Editing a nanobody against a Gemmiger DUF3232 protein

The target is a DUF3232 domain-containing protein from Gemmiger, possibly a single domain of it: MTNIEKIKQLAGAVDTDLQEEVESVIINAGKYVAAVTTMECAALNLQNRKGEDYRSEVSRTDTARSRVHNAFIDSVNFANKLADSFGTEKIYTGGPERRDYGDFAFAIVKEIYDNRQ

The starting nanobody, numbered sequentially along the chain like the target: QVQLVESGGGSVQAGGSLRLSCAASGNTSKIYAMGWFRQGPGKEREGVASIILFISSAYYTDSVKGRFTISQDNAKNTIYLQMNSLKPEDTAMYFCAGKEFTPGNILAVESYAYWGRGTQVTVSS

The predicted pose of the binder on its target:
């Protein structure tokens, strides 16, 4: 099963009031990827120019990226606890580091675009 | 096979506006982002503006921020570049490009796999 299929399987297995919590994993993966892109563009602009305003932009966008990263990690870990409680396959079994969760977010987003109709 | 077709180029006096369009066709389901790039006389091709499809997050090189706006119409597989307050240094061939979900900065030329033939924009003093 793909990552999105595992997430949807869990969403179908949990109580109705928990379905949005499970599906938020996909939304948060998209937000994380967008936040990384925003930070990377800010960094490229700083590389091309000098100025305090661009350094503040890099710092601000990196802080925003970190917050979305935490939200994604929290949603994945909560979904895994629900999978245990409802007897489905865990949605994430990768490494424990923040970078590993980041790679998982990117994999989810890649599946969205690979399967877009 | 992805086909990108630009339109809307032309000549305008400094301070004027132009709106570029780029229609995508063919196997567009893998396109993660689309962007506008430009190449002036004797210069290398450079990123101008890019947008992540679906998420609608827009990104700009500093020299065009506040003057140019990228937007999309997902129903038509089309992106636009609204170019306001044009300057002579904006004179260039403008290219539409498409990026798959691959590594690389969304404003970097080397990150893009699909390219249109370009449309000329000329800004006179």
């Amino acid at each position: 099963m793909t990552n999105i299929e595992k997430i949807k399987q869990l969403a179908g297995a949990v109580d109705t009031d928990l379905q949005e919590e499970v599906e938020s994993v996909i939304i948060n993966a998209g937000k994380y990827v967008a936040a990384v892109t925003t930070m990377e563009c800010a960094a490229l602009n700083l590389q091309n120019r000098k100025g305090e305003d661009y350094r503040s932009e890099v710092s601000r966008t990196d802080t925003a990226r970190s917050r979305v990263h935490n939200a994604f990690i929290d949603s994945v870990n909560f979904a895994n606890k629900l999978a245990d409680s409802f007897g489905t396959e865990k949605i994430y079994t990768g490494g424990p580091e923040r970078r590993d969760y980041g790679d998982f977010a990117f994999a989810i987003v890649k599946e969205i675009y690979d399967n877009r109709q | 096979q992805v086909q990108l077709v630009e339109s809307g180029g032309g000549s305008v006096q400094a301070g004027g506006s132009l709106r570029l369009s780029c229609a995508a066709s063919g196997n567009t389901s893998k396109i993660y982002a689309m962007g506008w790039f430009r190449q002036g006389p004797g210069k290398e091709r450079e990123g101008v503006a890019s947008i992540i499809l679906f998420i609608s997050s827009a990104y700009y090189t500093d020299s065009v921020k506040g003057r140019f706006t990228i937007s999309q119409d997902n129903a038509k597989n089309t992106i636009y570049l609204q170019m306001n307050s044009l300057k002579p240094e904006d004179t260039a061939m403008y290219f539409c490009a498409g990026k798959e979900f691959t590594p690389g900065n969304i404003l970097a030329v080397e990150s893009y796999a699909y390219w249109g033939r370009g449309t000329q924009v000329t800004v006179s003093s």

Every structure and change in binding described here is a computed prediction, not a measurement.

Binder Y32, in CDR1, packs against target Y113. Relative to the starting design, would Y32L be expected to raise or lower binding?

Prediction: Lower it, most likely by a lot. The model cannot place the variant on the target with confidence. Leucine is hydrophobic but smaller and branched, so it may be a poor substitute for tyrosine's broad, flat ring. The starting design remains the parent, the best design so far and the base for further edits.

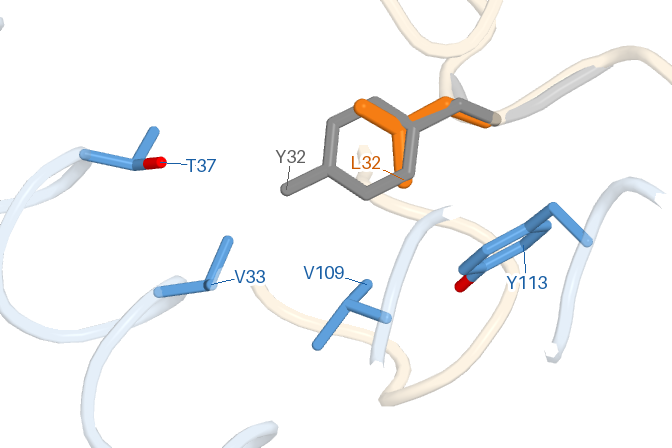
Y32L laid onto the parent's pose near target V33, T37, V109 and Y113, with the old side chain gray, the new one orange and target residues blue. Dashes in these pictures mark polar contacts in a single prediction; the text follows the consensus of the predictions, so the two can differ.

Binder N105, in CDR3, hydrogen-bonds to the backbone of target E40 and rests against L44. Is the N105H variant predicted to bind less well than the parent?

Prediction: Yes, much less well. No reliable pose emerges, and the edit is dropped. Histidine can form hydrogen bonds, but its bulkier ring probably cannot reproduce the geometry of asparagine's small amide.

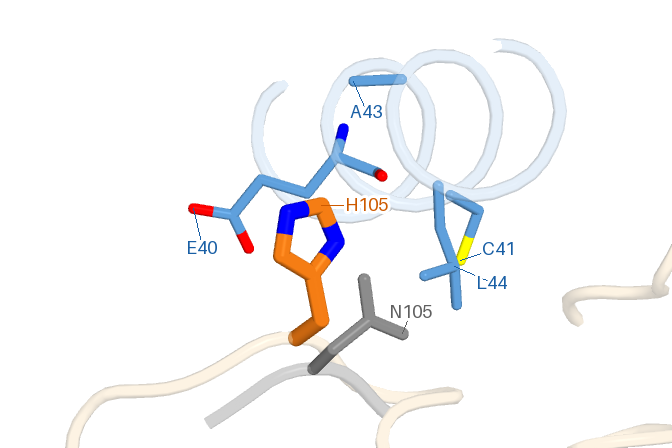
N105H beside target E40, C41, A43 and L44.

N105D replaces the same asparagine, with its bond to the target's E40 backbone and its contact with L44. What is the expected consequence for binding?

Prediction: Greatly reduced binding, again without a dependable pose, so N105 stays. Aspartate has nearly the same shape, but it cannot donate a hydrogen bond and brings a negative charge near the target's glutamate. Together, these variants suggest a need for a compact, neutral donor.

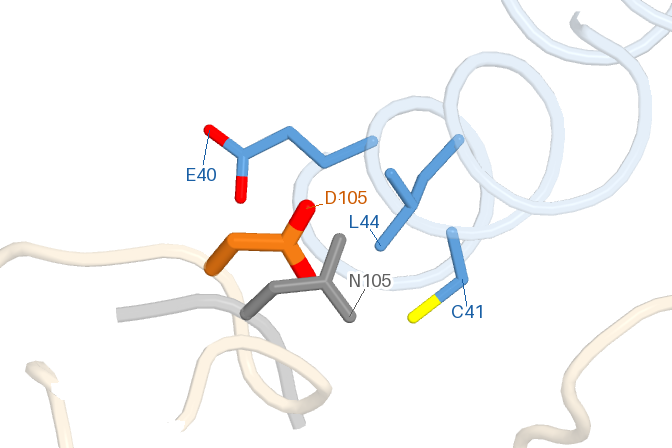
N105D beside target E40, C41 and L44.

Binder L107, also in CDR3, lies against target C41. Is L107I likely to be a favourable change for binding?

Prediction: No, strongly unfavourable. The variant's placement is uncertain, and the parent stands. Isoleucine matches leucine in size but branches closer to the backbone, which may spoil the fit against the target helix or alter the shape of the loop.

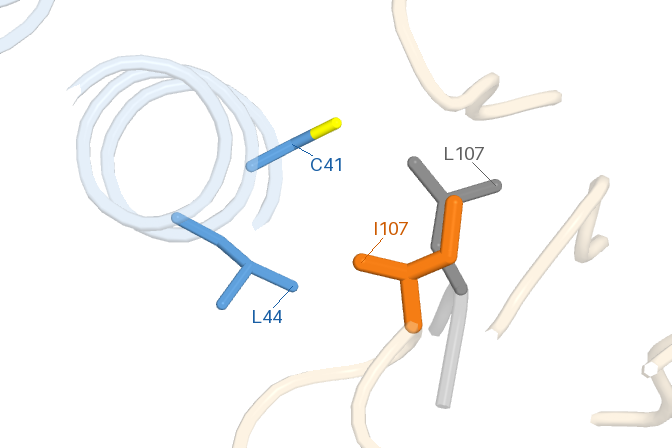
L107I near target C41 and L44.

Binder I55, in CDR2, sits against target G30. Would I55L be expected to strengthen or weaken binding relative to the parent?

Prediction: Strengthen it, most likely. L55 still covers target G30, while binder F101 loses its contact with target F106. These contacts do not explain the gain. Glycine leaves a shallow spot on a helix, and leucine's forked tip may settle into it more comfortably. I55L is carried forward in the new parent.

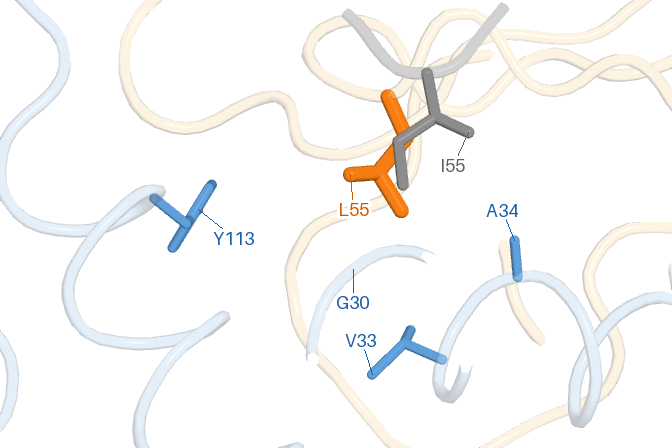
I55L among target G30, V33, A34 and Y113.

Binder I106, in CDR3, packs against target T37. Does the modelled I106T variant bind less well than the parent?

Prediction: Yes, far less well. T106 still touches target T37. Binder F101 even regains target F106, and binder N105 adds packing against target E40 and C41, so the contacts alone do not account for the loss. Threonine may offer too little nonpolar surface, or bury a hydroxyl without a good partner. I106 is kept.

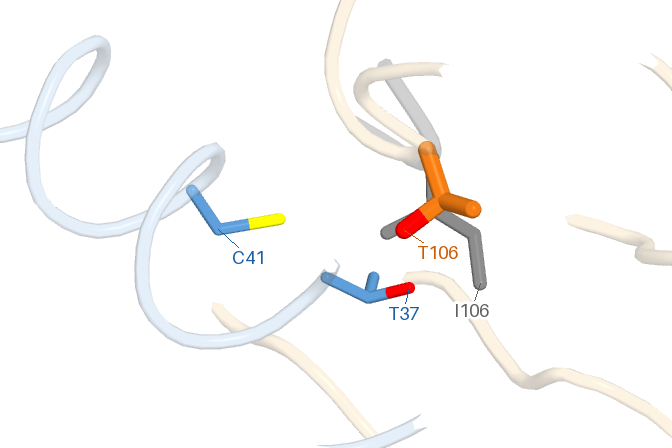
I106T next to target T37 and C41.

Binder I31, in CDR1, only grazes target Y113 in the current parent. What would I31F be expected to do to binding?

Prediction: Enhanced binding. F31 merely brushes target Y113 and R116, and binder D62 loses a salt bridge to target R49, so the contacts offer no clear explanation. The larger ring might act indirectly by helping to hold CDR1 in shape. The parent now carries I55L and I31F.

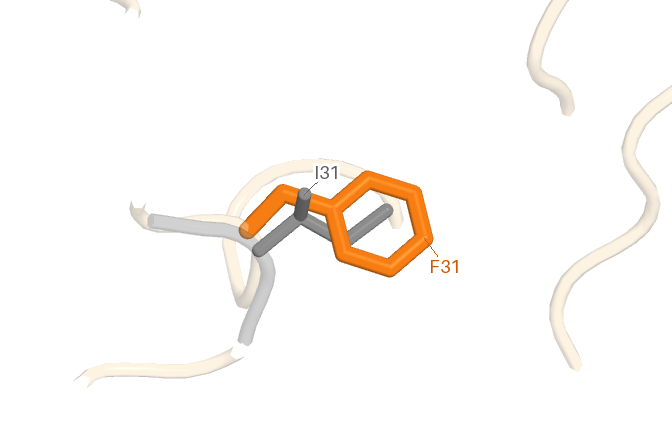
I31F, with no target residue close enough to be drawn.

Binder S29, in CDR1, forms a hydrogen bond through its backbone to target Q117. Would S29G count as a favourable change for predicted binding?

Prediction: Neutral, neither favourable nor harmful to any clear degree. The glycine makes only glancing contact with target Y113 and Q117, while binder D62 gains a backbone hydrogen bond to target N45. The bond to the target's last residue may be worth little, or the new bond may offset its loss. The parent keeps S29.

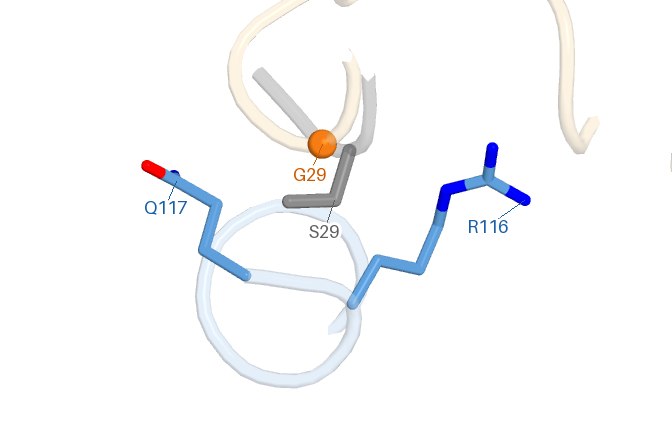
S29G near target R116 and Q117.

Binder F101, in CDR3, packs against target K110 and Y113. Is F101D expected to raise or lower binding relative to the parent?

Prediction: Lower it, most likely sharply. D101 makes no lasting contact, despite the positively charged lysine nearby. Binder T102 picks up target F106, but binder K30 loses its backbone bond to Y113 and binder F54 loses R116. The ring probably covers nonpolar parts of the lysine and tyrosine, which a short, charged side chain cannot do. The edit is discarded.

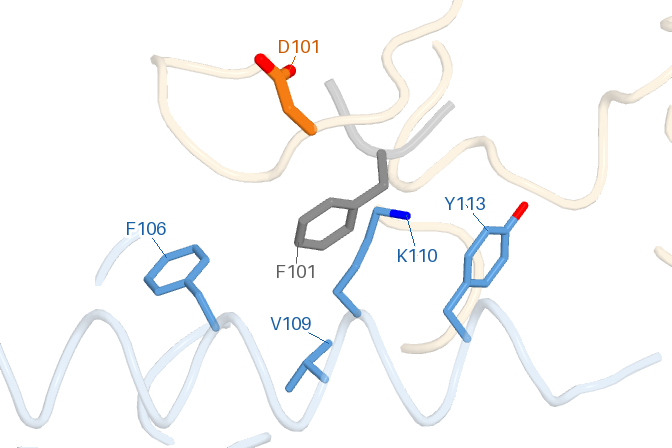
F101D facing target F106, V109, K110 and Y113.

F101P replaces that same ring against target K110 and Y113. Is this variant predicted to bind less well than the parent?

Prediction: Yes, much less well, and the model finds no convincing way to seat it. Proline is largely nonpolar, but it lacks phenylalanine's reach and restricts the backbone, which could also distort CDR3. The parent is unchanged.

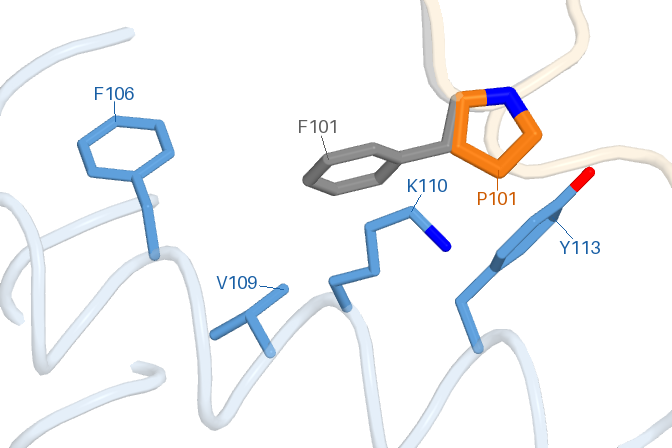
F101P laid onto the parent's pose, by target F106, V109, K110 and Y113.

Binder Y32 still rests on target Y113 in the parent. What consequence for binding is expected from Y32H?

Prediction: Greatly reduced binding. H32 keeps the packing and adds a hydrogen bond to target Y113. Binder L55 gains target A34, and binder D62 gains a backbone bond to N45 and packing against R49. However, binder K30 loses its backbone bond to Y113, and binder F54 loses R116. Since neither leucine nor histidine substitutes well, tyrosine's larger ring may be needed to organise this area. Y32 stays.

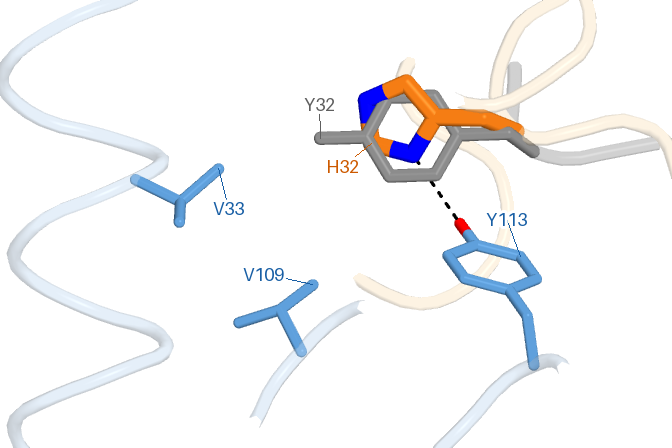
Y32H near target V33, V109 and Y113.

F101Y adds a hydroxyl to the binder ring that lies against target K110 and Y113. Is that likely to favour binding?

Prediction: No, it is strongly unfavourable. No trustworthy pose is found, and the edit is set aside. Aromatic character alone appears insufficient here: the hydroxyl may crowd the site or be buried without a partner.

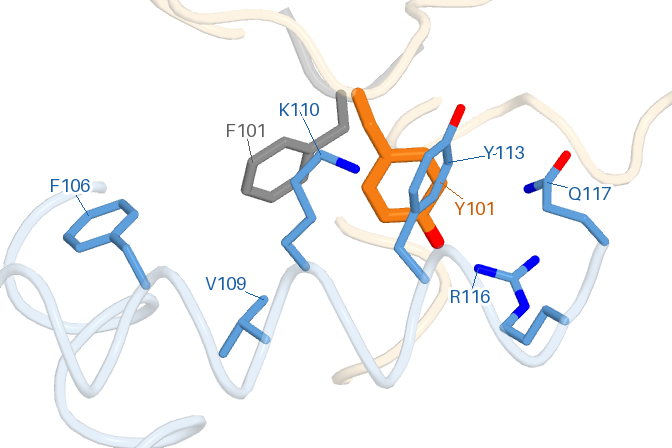
F101Y laid onto the parent's pose, among target F106, V109, K110, Y113, R116 and Q117.

Binder I52, in CDR2, contacts target T37. Relative to the parent, would I52A be expected to raise or lower binding?

Prediction: Lower it, most likely, though not drastically. A52 has no consistent contact with the target. Binder L55 gains target V33 and A34, but binder F54 loses V109, and binder Y59 loses its hydrogen bond to the A34 backbone. Alanine probably leaves a gap over T37 that lets its neighbours shift. I52 is retained.

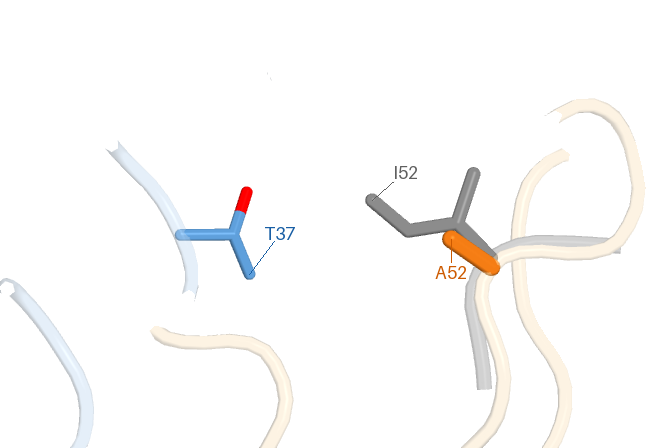
I52A opposite target T37.

Binder K30, in CDR1, makes a backbone hydrogen bond to target Y113. Does the K30G variant bind less well than the parent in the model?

Prediction: Yes, far less well. The new glycine holds no stable contact. Binder F54 also loses target V109 and R116, and binder D62 loses a hydrogen bond to target N45. A bond made through the backbone can still depend on the side chain, and glycine's flexibility may let the loop slip. K30 stays.

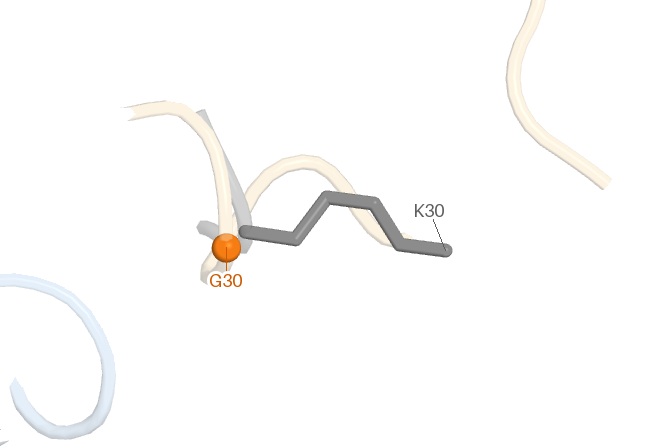
K30G with the parent laid onto the variant's pose and no target residue close enough to be drawn.

Binder F54, in CDR2, packs against target V109, I112, Y113 and R116. How is F54I expected to affect binding?

Prediction: Enhanced binding. I54 gives up target V109 but keeps I112, Y113 and R116, and binder L55 gains target V33. A smaller hydrophobic side chain may let this part of CDR2 sit more snugly against the helices. F54I joins I55L and I31F in the parent.

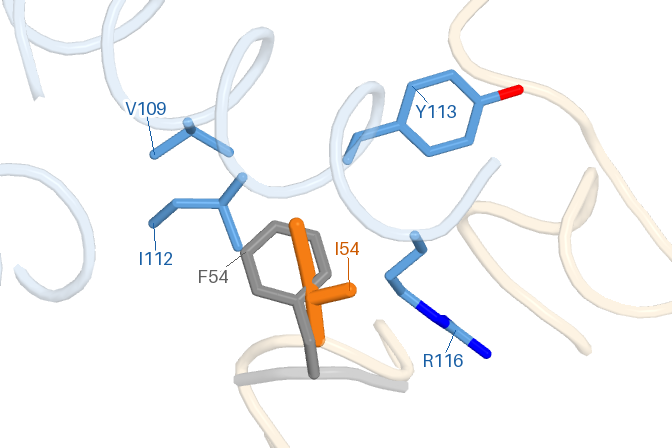
F54I against target V109, I112, Y113 and R116.

Binder F101 still lies against target K110 and Y113 in this parent. Would F101V be a favourable change for predicted binding?

Prediction: No, strongly unfavourable. The model cannot settle on a pose, and the edit is dropped. Valine is hydrophobic but probably too short. With aspartate, proline and tyrosine also faring badly, the site seems to require both the size of phenylalanine and its nonpolar tip.

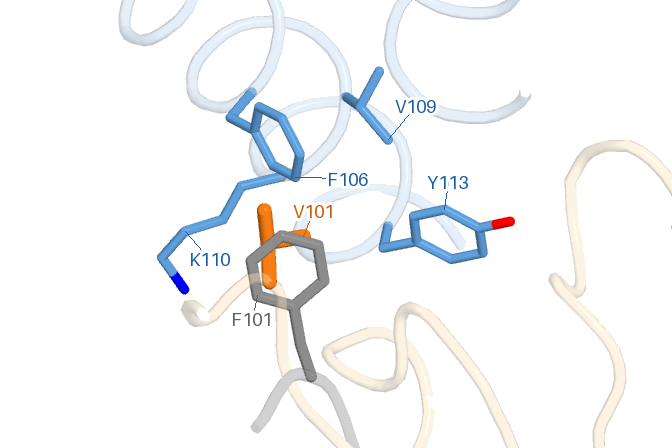
F101V facing target F106, V109, K110 and Y113.

The best design overall carries I31F, F54I and I55L. It has a confidently modelled interface and is predicted to bind far better than the starting design: QVQLVESGGGSVQAGGSLRLSCAASGNTSKFYAMGWFRQGPGKEREGVASIILILSSAYYTDSVKGRFTISQDNAKNTIYLQMNSLKPEDTAMYFCAGKEFTPGNILAVESYAYWGRGTQVTVSS

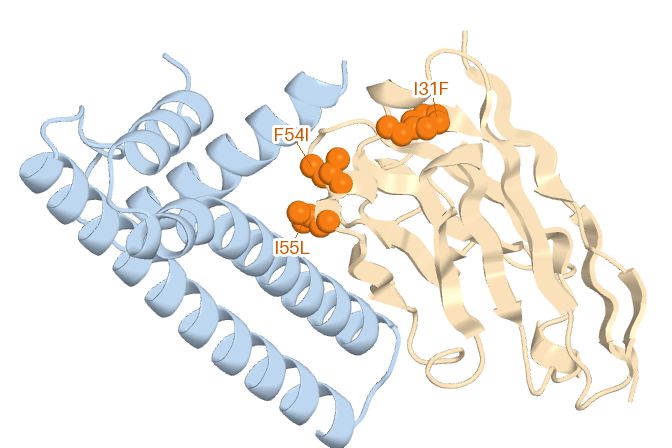
The final complex, with the target pale blue, the binder pale orange and the side chains that differ from the start as orange spheres.

What does this target want from a binder? The predictions favour closely fitted, mostly nonpolar side chains against its helices. Around target Y113, they favour tyrosine at binder 32, phenylalanine at 101, which also covers target K110, and lysine over glycine at 30. Isoleucine is preferred to phenylalanine at binder 54, against target I112, Y113 and R116. Phenylalanine is preferred at binder 31, perhaps indirectly, while 29 tolerates glycine.

Along the target helix running through G30 to L44, the predictions favour leucine at binder 55 over G30, V33 and A34, isoleucines at 52 and 106 over T37, and leucine at 107 over C41. Binder 105 does best with asparagine's neutral amide bonded to the target's E40 backbone. Binder Y59 packs along this helix and bonds to the A34 backbone, while framework residues Y60, T61 and D62 bond to target N45, though none of these was edited.

The predictions argue against shrinking binder 32, 52, 101 or 106, adding charge at 101 or 105, and placing a hydroxyl at 101 or 106. They also argue against assuming that similar residues are interchangeable: leucine to isoleucine is predicted to cost heavily at 107, and extra contacts, as with Y32H and I106T, can accompany much weaker predicted binding.